Our target is a conjugal transfer protein from Pseudomonadota, or possibly one domain of it: MAGFDEGAEVKKSVLAILLCAALNAMAHADEPFSTKYQIVVPPAPQFTPTKVWDDGKFTYIQLRAPYHGDLPVVLEELDGGKYALVNARWDEKASCFVVPKLIDRVVLRMDEKHVEIIRS

And here is our starting design, a minibinder of 63 residues: MKRITITLEEDENGNYPPPAGQPDIGILFSGKSQKALLDFKERVRKELGVDEVLIIIIPKPPQ

Structure prediction before any mutation:
């Protein structure tokens, strides 16, 4: 006899599958993180981040790995069309900028190209 | 604590020349990369003996 009699529990099984997927995602992450960031790019420069997150103290801005080429300038967008230079360290192995603070509006700039990263 | 602010205005070529009309601090900036800007910030901090330097960028107007 096939294990045929379980079809009716589908609603609980669907929830369990979603929970398992979330657990698998966490198991693949080695660091605490927040992914509440919006990357605004038109058009998409080579230095466009692949993901941005924070751990409540540091902000991490991941570029394509391995990254090749000049690095963009990391700026905090202020009111009045001004920008503050961000103390961002480049981690070459990870192709990632590491910033020792949380920033609401970050801009990566090189020449005429830019990427805006907005923390929500 | 001693803190100073240096404002760099982007020129039409995307460079950050010394601001016009300000006293010469004896430390000129040349470049526009993240590394160059951070190196300049640290040089100014050391040369002036201050605790913190804030760099403000004013981008060039849209063409």
């Amino acid at each position: 006899m096939a294990g045929f009699d379980e079809g009716a529990e589908v609603k609980k099984s669907v929830l369990a599958i979603l929970l398992c997927a979330a657990l698998n995602a966490m198991a693949h992450a080695d660091e605490p993180f927040s992914t509440k960031y919006q990357i605004v790019v038109p058009p998409a420069p080579q230095f466009t981040p692949t993901k941005v997150w924070d751990d409540g103290k540091f902000t991490y801005i991941q570029l394509r790995a391995p990254y090749h080429g000049d690095l963009p300038v990391v700026l905090e967008e202020l009111d009045g069309g001004k920008y503050a230079l961000v103390n961002a360290r480049w981690d070459e192995k990870a192709s990632c900028f590491v910033v020792p603070k949380l920033i609401d509006r970050v801009v990566l700039r090189m020449d005429e190209k830019h990427v805006e990263i907005i923390r929500s | 604590m001693k803190r100073i602010t240096i404002t760099l205005e982007e020129d039409e070529n995307g460079n950050y020349p010394p601001p016009a009309g300000q006293p010469d601090i004896g430390i000129l900036f040349s470049g526009k990369s993240q590394k160059a800007l951070l190196d300049f910030k640290e040089r100014v901090r050391k040369e002036l003996g201050v605790d913190e330097v804030l760099i403000i960028i004013i981008p060039k107007p849209p063409q």

The site is a patch of target strands and loops. The binder's third strand pairs with one of them, I55 and I57 making backbone hydrogen bonds to the target's L85 and Y83. The binder's helix covers the target's V73 and L85, while its E10, K32 and K60 form salt bridges with the target's R109, D111 and E112, respectively. Any residue numbered above 63 belongs to the target, and all the others we name are the binder's.

None of these binders has been made or assayed, so every structure and every effect on binding is a prediction. We compare each mutant with the best design so far, the baseline.

We begin with I25P and L38Q, and predicted affinity is lower. L38 rests against the target's L85, while I25 has no lasting contact. The mutant cannot be placed reliably on the target, so we have no new contacts to explain the loss.

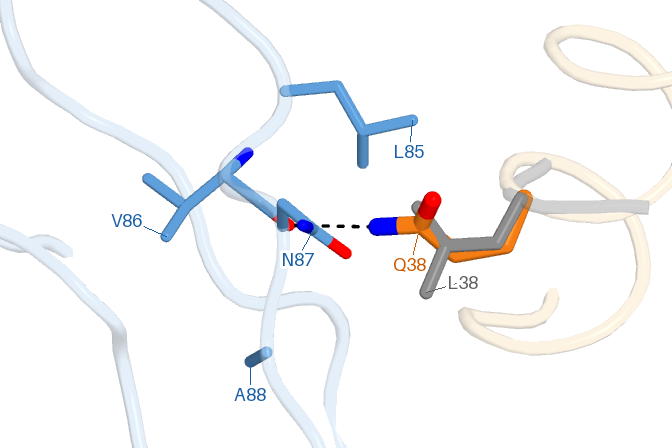
L38Q beside target residues L85 through A88, with the old side chain gray, the new one orange and the target blue. Throughout, dashed lines are the polar contacts of just the one model drawn; the description keeps to bonds found in a majority of the models.

Next come S33K, L54F and I58T, which bring a large predicted loss. The original residues only graze the target's V73, A84 and K82, and the mutant's position is uncertain. Perhaps the changes disturb the pairing strand, but we can't single one out.

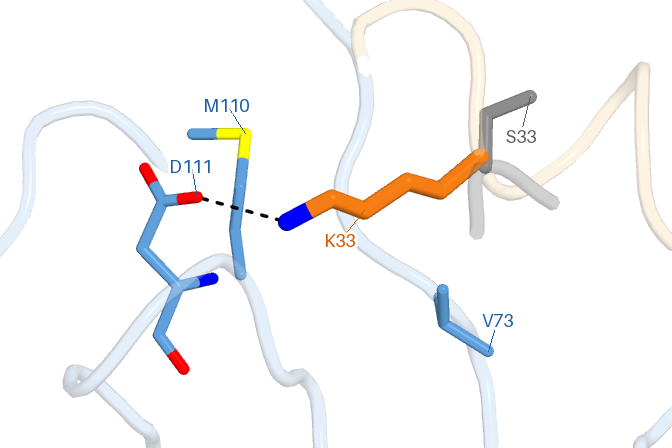
S33K with the target's V73, M110 and D111.

With E10Y, I57Q and P59A, the modelled interface deteriorates sharply, leaving no dependable arrangement. Tyrosine lacks the charge that pairs E10 with the target's R109. I57 and P59 both lie against the target's Y83, and a polar glutamine and a small alanine probably cover that ring less well.

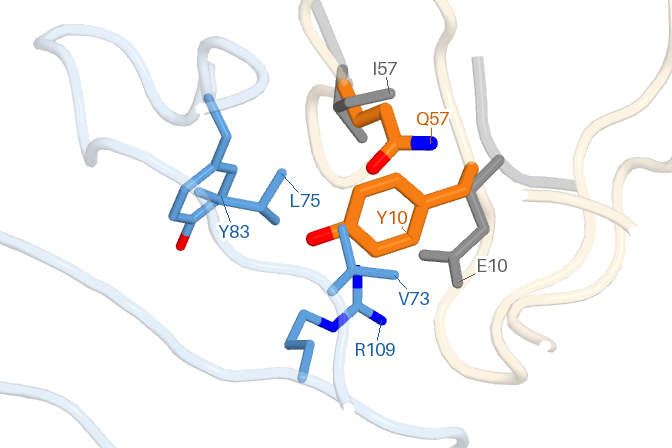
I57Q and E10Y, overlaid on the baseline pose, near the target's Y83 and R109.

What about I56L and I57W? They are expected to hurt a great deal. I56 sits against the target's K82 and A84, and I57 against Y83, but the mutant finds no clear seat. Both replacements are still hydrophobic, so shape may matter: isoleucine branches close to the backbone and favors strands, and tryptophan needs much more room.

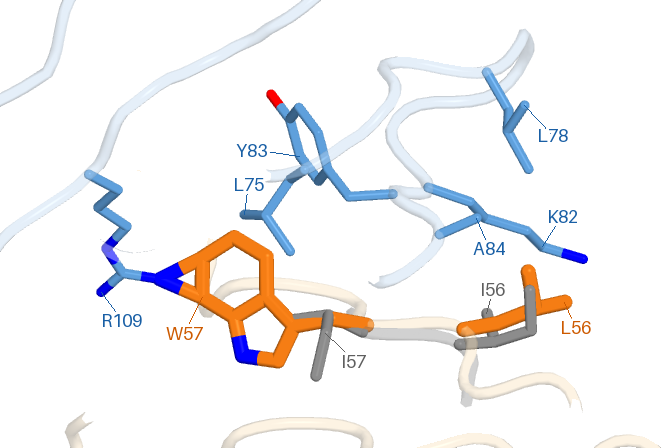
I57W and I56L around the target's K82, Y83 and A84.

Now take G14N, Y16F and K41Q. Predicted affinity is higher. Where glycine had no stable contact, N14 settles against the target's D111. Position 16 gives up a faint touch on R109, and position 41 still brushes L85 but no longer N87. The new packing is a plausible cause, though the mutations arrive together. All three enter the baseline.

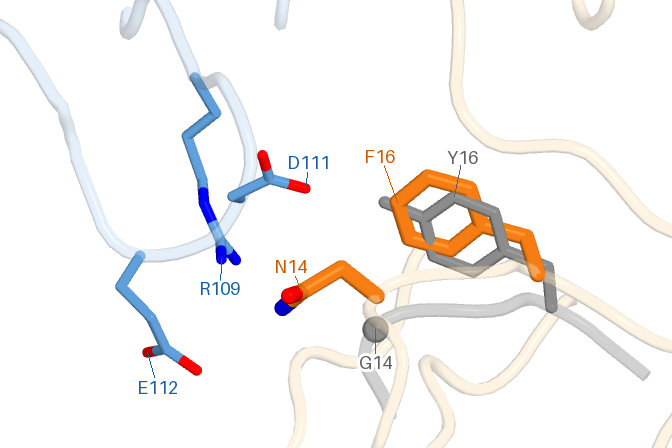
G14N and Y16F with the target's R109, D111 and E112.

On that background, E10V, I58L and K60F give a steep predicted loss. I58 only skims the target's K82, but E10 and K60 pair with R109 and E112. Hydrophobic replacements would leave those target charges without their partners, which may be why no convincing complex emerges.

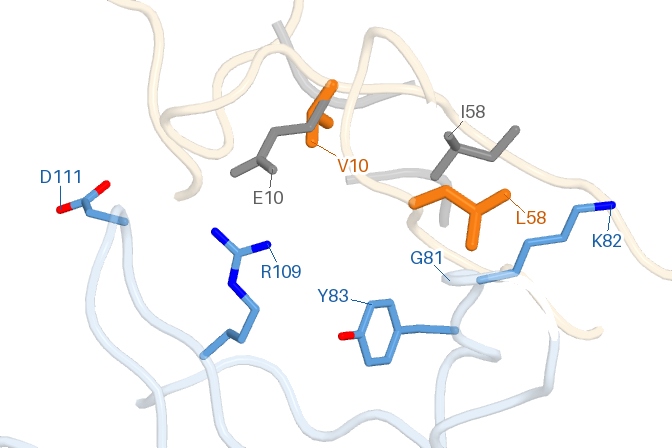
E10V and I58L, superimposed on the baseline pose, near the target's K82 and R109.

The next mutant carries N14G and G21D, and the modelled interface deteriorates. Going back to glycine removes the packing on the target's D111, while position 21 has no regular partner before or after. That supports a role for N14, although the added aspartate could have its own cost.

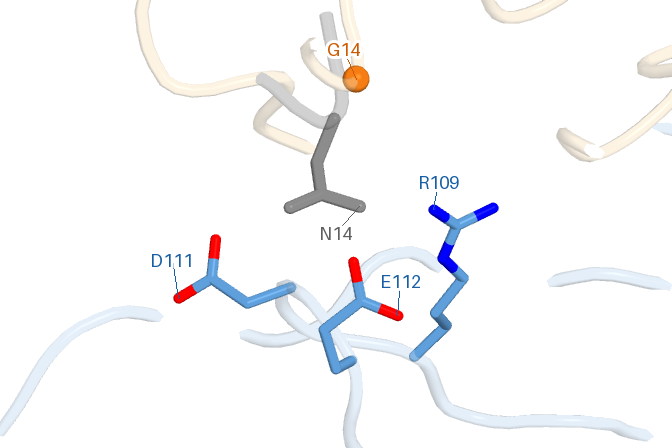
N14G beside the target's R109, D111 and E112.

Consider K32F, L38Y and Q41F. Here predicted affinity is far lower. K32 supplies the salt bridge to the target's D111, L38 leans on L85, and Q41 just reaches it. Three aromatic rings might crowd this face, on top of the lost charge, but the mutant's placement is too uncertain to tell.

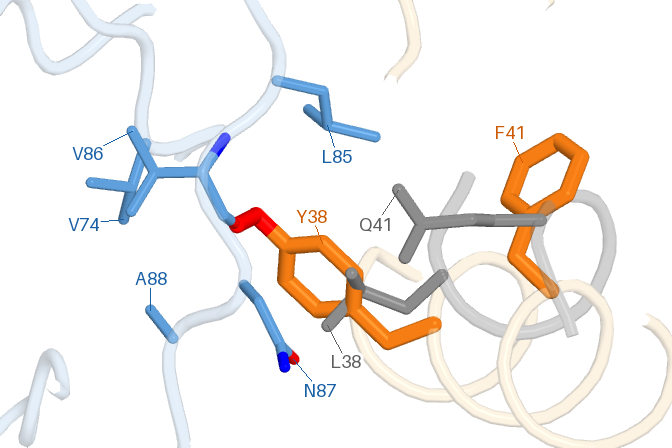
L38Y and Q41F with the target's V74 and L85 through A88.

Then we have P17N with L38Q, and the modelled interface improves. Position 38 trades its contact with the target's L85 for packing on N87 and a hydrogen bond to the backbone of A88, which leucine's side chain cannot make. The binder's N14 also gains a hydrogen bond to E112, while position 17 stays out of steady contact.

We keep both mutations. Remember that L38Q was part of a predicted loss earlier, with another companion and another baseline. A combined result is no verdict on each mutation in it.

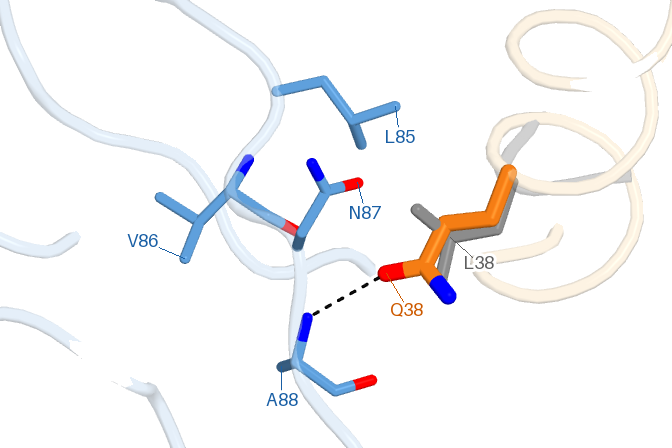
L38Q alongside the target's L85, V86, N87 and A88.

F16A, Q34V and L54T are expected to hurt badly. The binder's Q34 fits against the target's V73 and V74 and hydrogen bonds to the backbone of V74 and V86. Valine has no side-chain amide for those bonds, and it meets L71 instead as the binder shifts. Light contacts at positions 16 and 54 vanish, as does the bond from N14 to E112, though P59 picks up G81. This suggests that Q34 helps hold the helix in place.

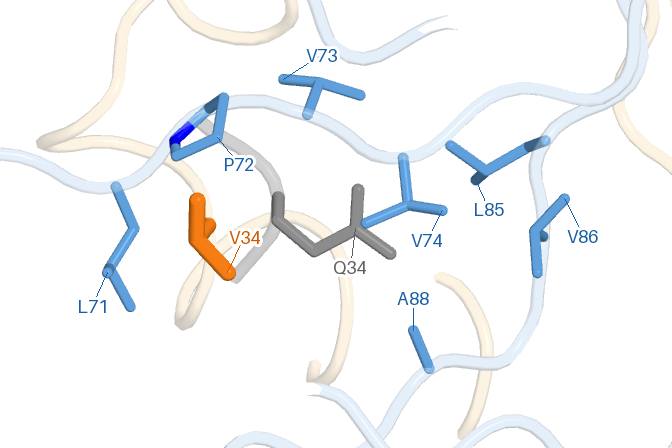
Q34V among the target's L71, V73, V74 and V86.

For Q38I with I57Y, the predicted loss is large, and no trustworthy pose remains. Isoleucine cannot reproduce the hydrogen bond from Q38 to the target's A88. Tyrosine, like tryptophan before it, may be too bulky for the spot I57 fills beside the target's Y83.

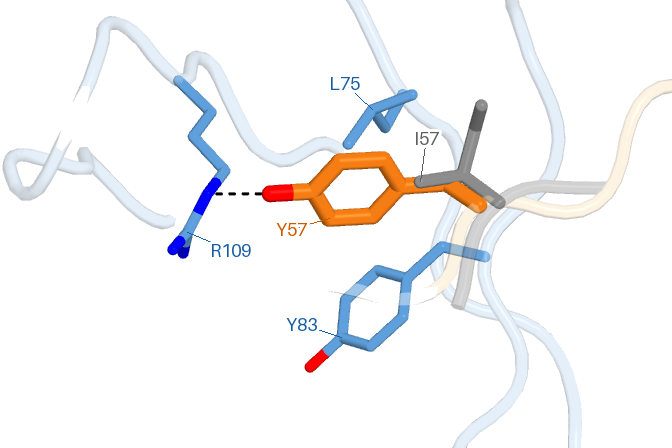
I57Y with the target's L75, Y83 and R109.

Along the helix, Q34E, Q38L and Q41A leave predicted affinity much lower. Both Q34 and Q38 bond to target backbone, whereas Q41 is only lightly involved. Glutamate has nearly the shape of glutamine, but when charged it cannot donate a hydrogen bond, and leucine has no polar group. That could explain why this mutant has no well-defined position.

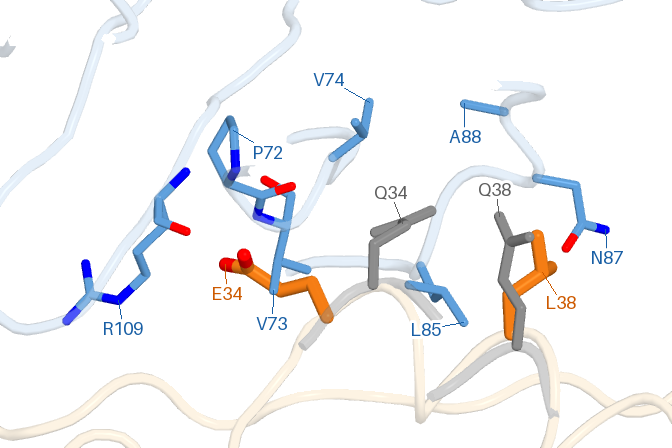
Q34E and Q38L, laid over the baseline pose, near the target's V73, V74, N87 and A88.

And Q34I with Q38D? The modelled interface deteriorates severely. I34 lies against the target's V73, L75 and R109, the shorter D38 merely grazes V73 and L85, and neither keeps glutamine's bonds to the backbone.

The binder moves, gaining packing from Q41 to L85 and from I58 to K82. But N14 and K32 lose the target's D111, L37 leaves V73, and E10 ends up near the like charge of E112. Extra packing apparently does not make up for all that.

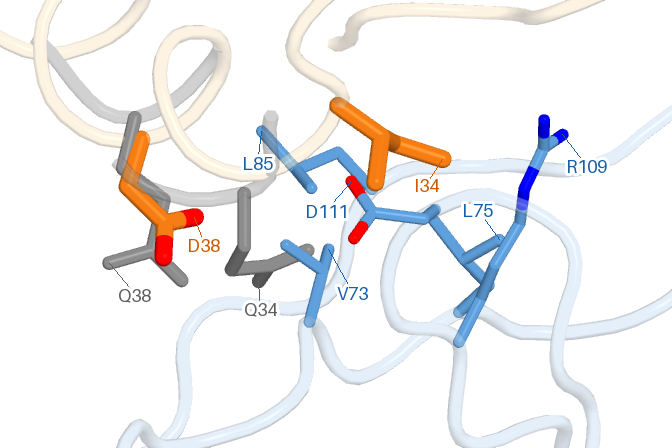
Q34I and Q38D, with the baseline overlaid on the new pose, near the target's V73, L75, L85 and R109.

We turn to P18I and A36G, which are expected to help. Neither position holds a contact with the target, before or after, although elsewhere the binder's P59 now rests on the target's G81. A small adjustment of the fold is possible, but the contacts don't really explain the result. This mutant becomes the baseline.

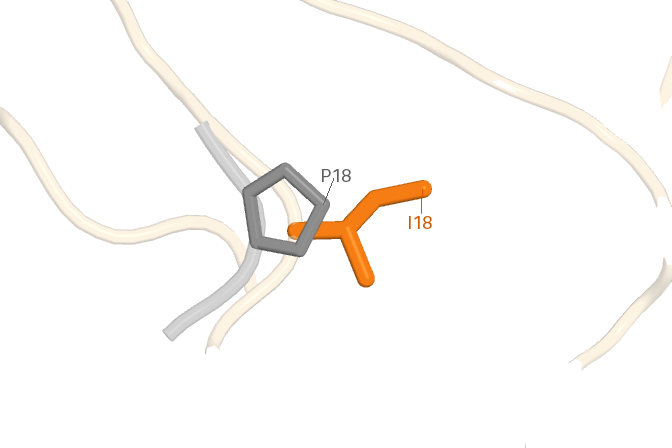
P18I, with no target residue near enough to draw.

With I4L and I25P, predicted affinity is lower. Neither the old nor the new residues engage the target, yet the binder's Q34 loses its packing on V73. The effect may travel through the binder's own structure.

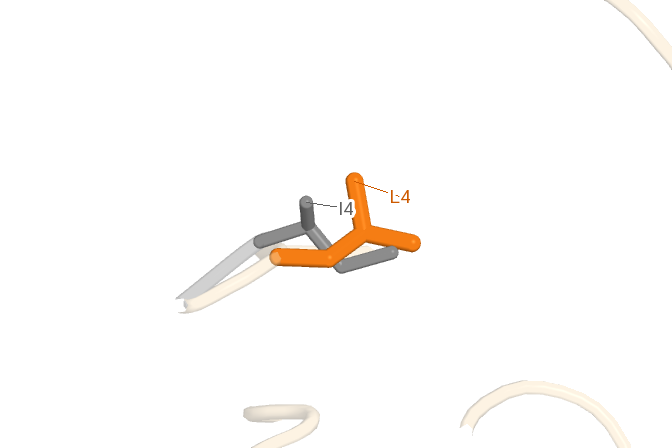
I4L, with no target residue within drawing range.

Now consider E10T, K32F and Q34L, which bring a heavy predicted loss. These mutations remove the charges that pair with the target's R109 and D111, along with the amide that bonds to the backbone of V74 and V86. That probably explains why the mutant cannot be placed with confidence.

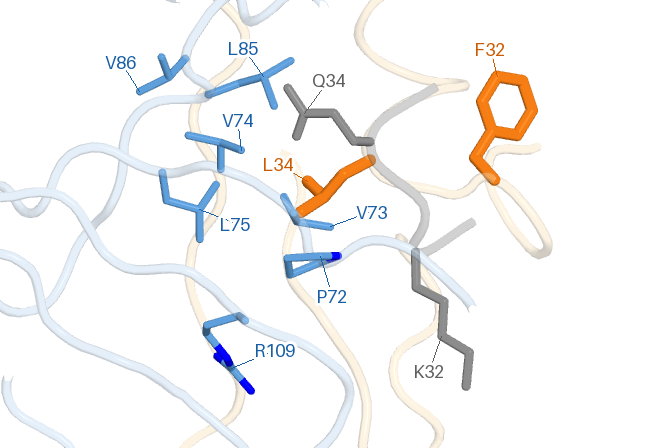
Q34L and K32F, overlaid on the baseline pose, near the target's V73, V74 and V86.

P23D, I25P and G26N leave predicted affinity about the same. These loop positions have no persistent target contact in either version, which fits a neutral result and suggests that proline at 25 is not always costly. The baseline stays.

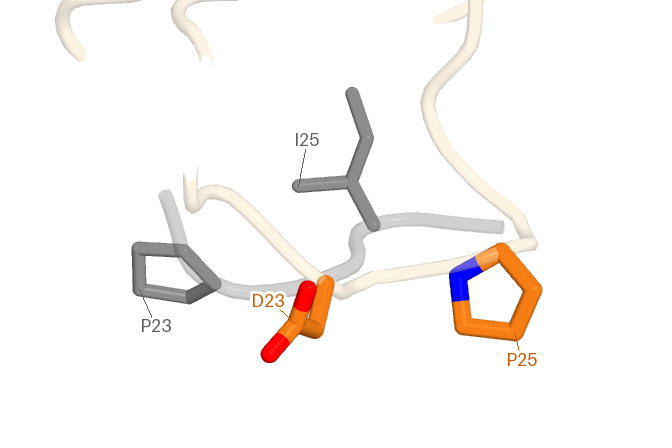
P23D and I25P, with the baseline overlaid on the new pose and no target residue close enough to draw.

The best design combines G14N, Y16F, P17N, P18I, A36G, L38Q and K41Q, and its predicted affinity is far higher than at the start, with a confidently modelled interface.

Here is its sequence: MKRITITLEEDENNNFNIPAGQPDIGILFSGKSQKGLQDFQERVRKELGVDEVLIIIIPKPPQ

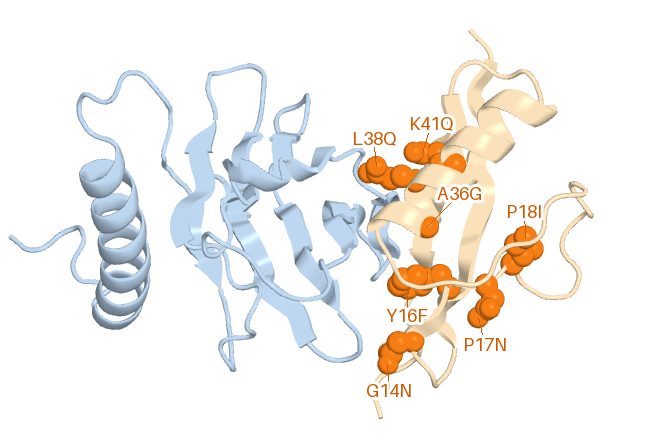
The final complex, with the target pale blue, the binder pale orange and the side chains changed from the start as orange spheres.

So what does this target want? The predictions favor a strand paired with the target's Y83 and L85, carrying isoleucines at binder positions 55 to 57, with P59 against G81 and Y83. On the helix, they favor hydrophobic L37 over V73 and L85, flanked by glutamines at 34 and 38 that hydrogen bond to target backbone. Around these, they favor E10, K32 and K60 opposite the target's R109, D111 and E112, with a small amide at binder position 14.

They disfavor removing those charges, replacing either glutamine with a hydrophobic or acidic residue, and putting an aromatic ring at 57. Because the mutations all came in groups, each of those preferences remains an inference.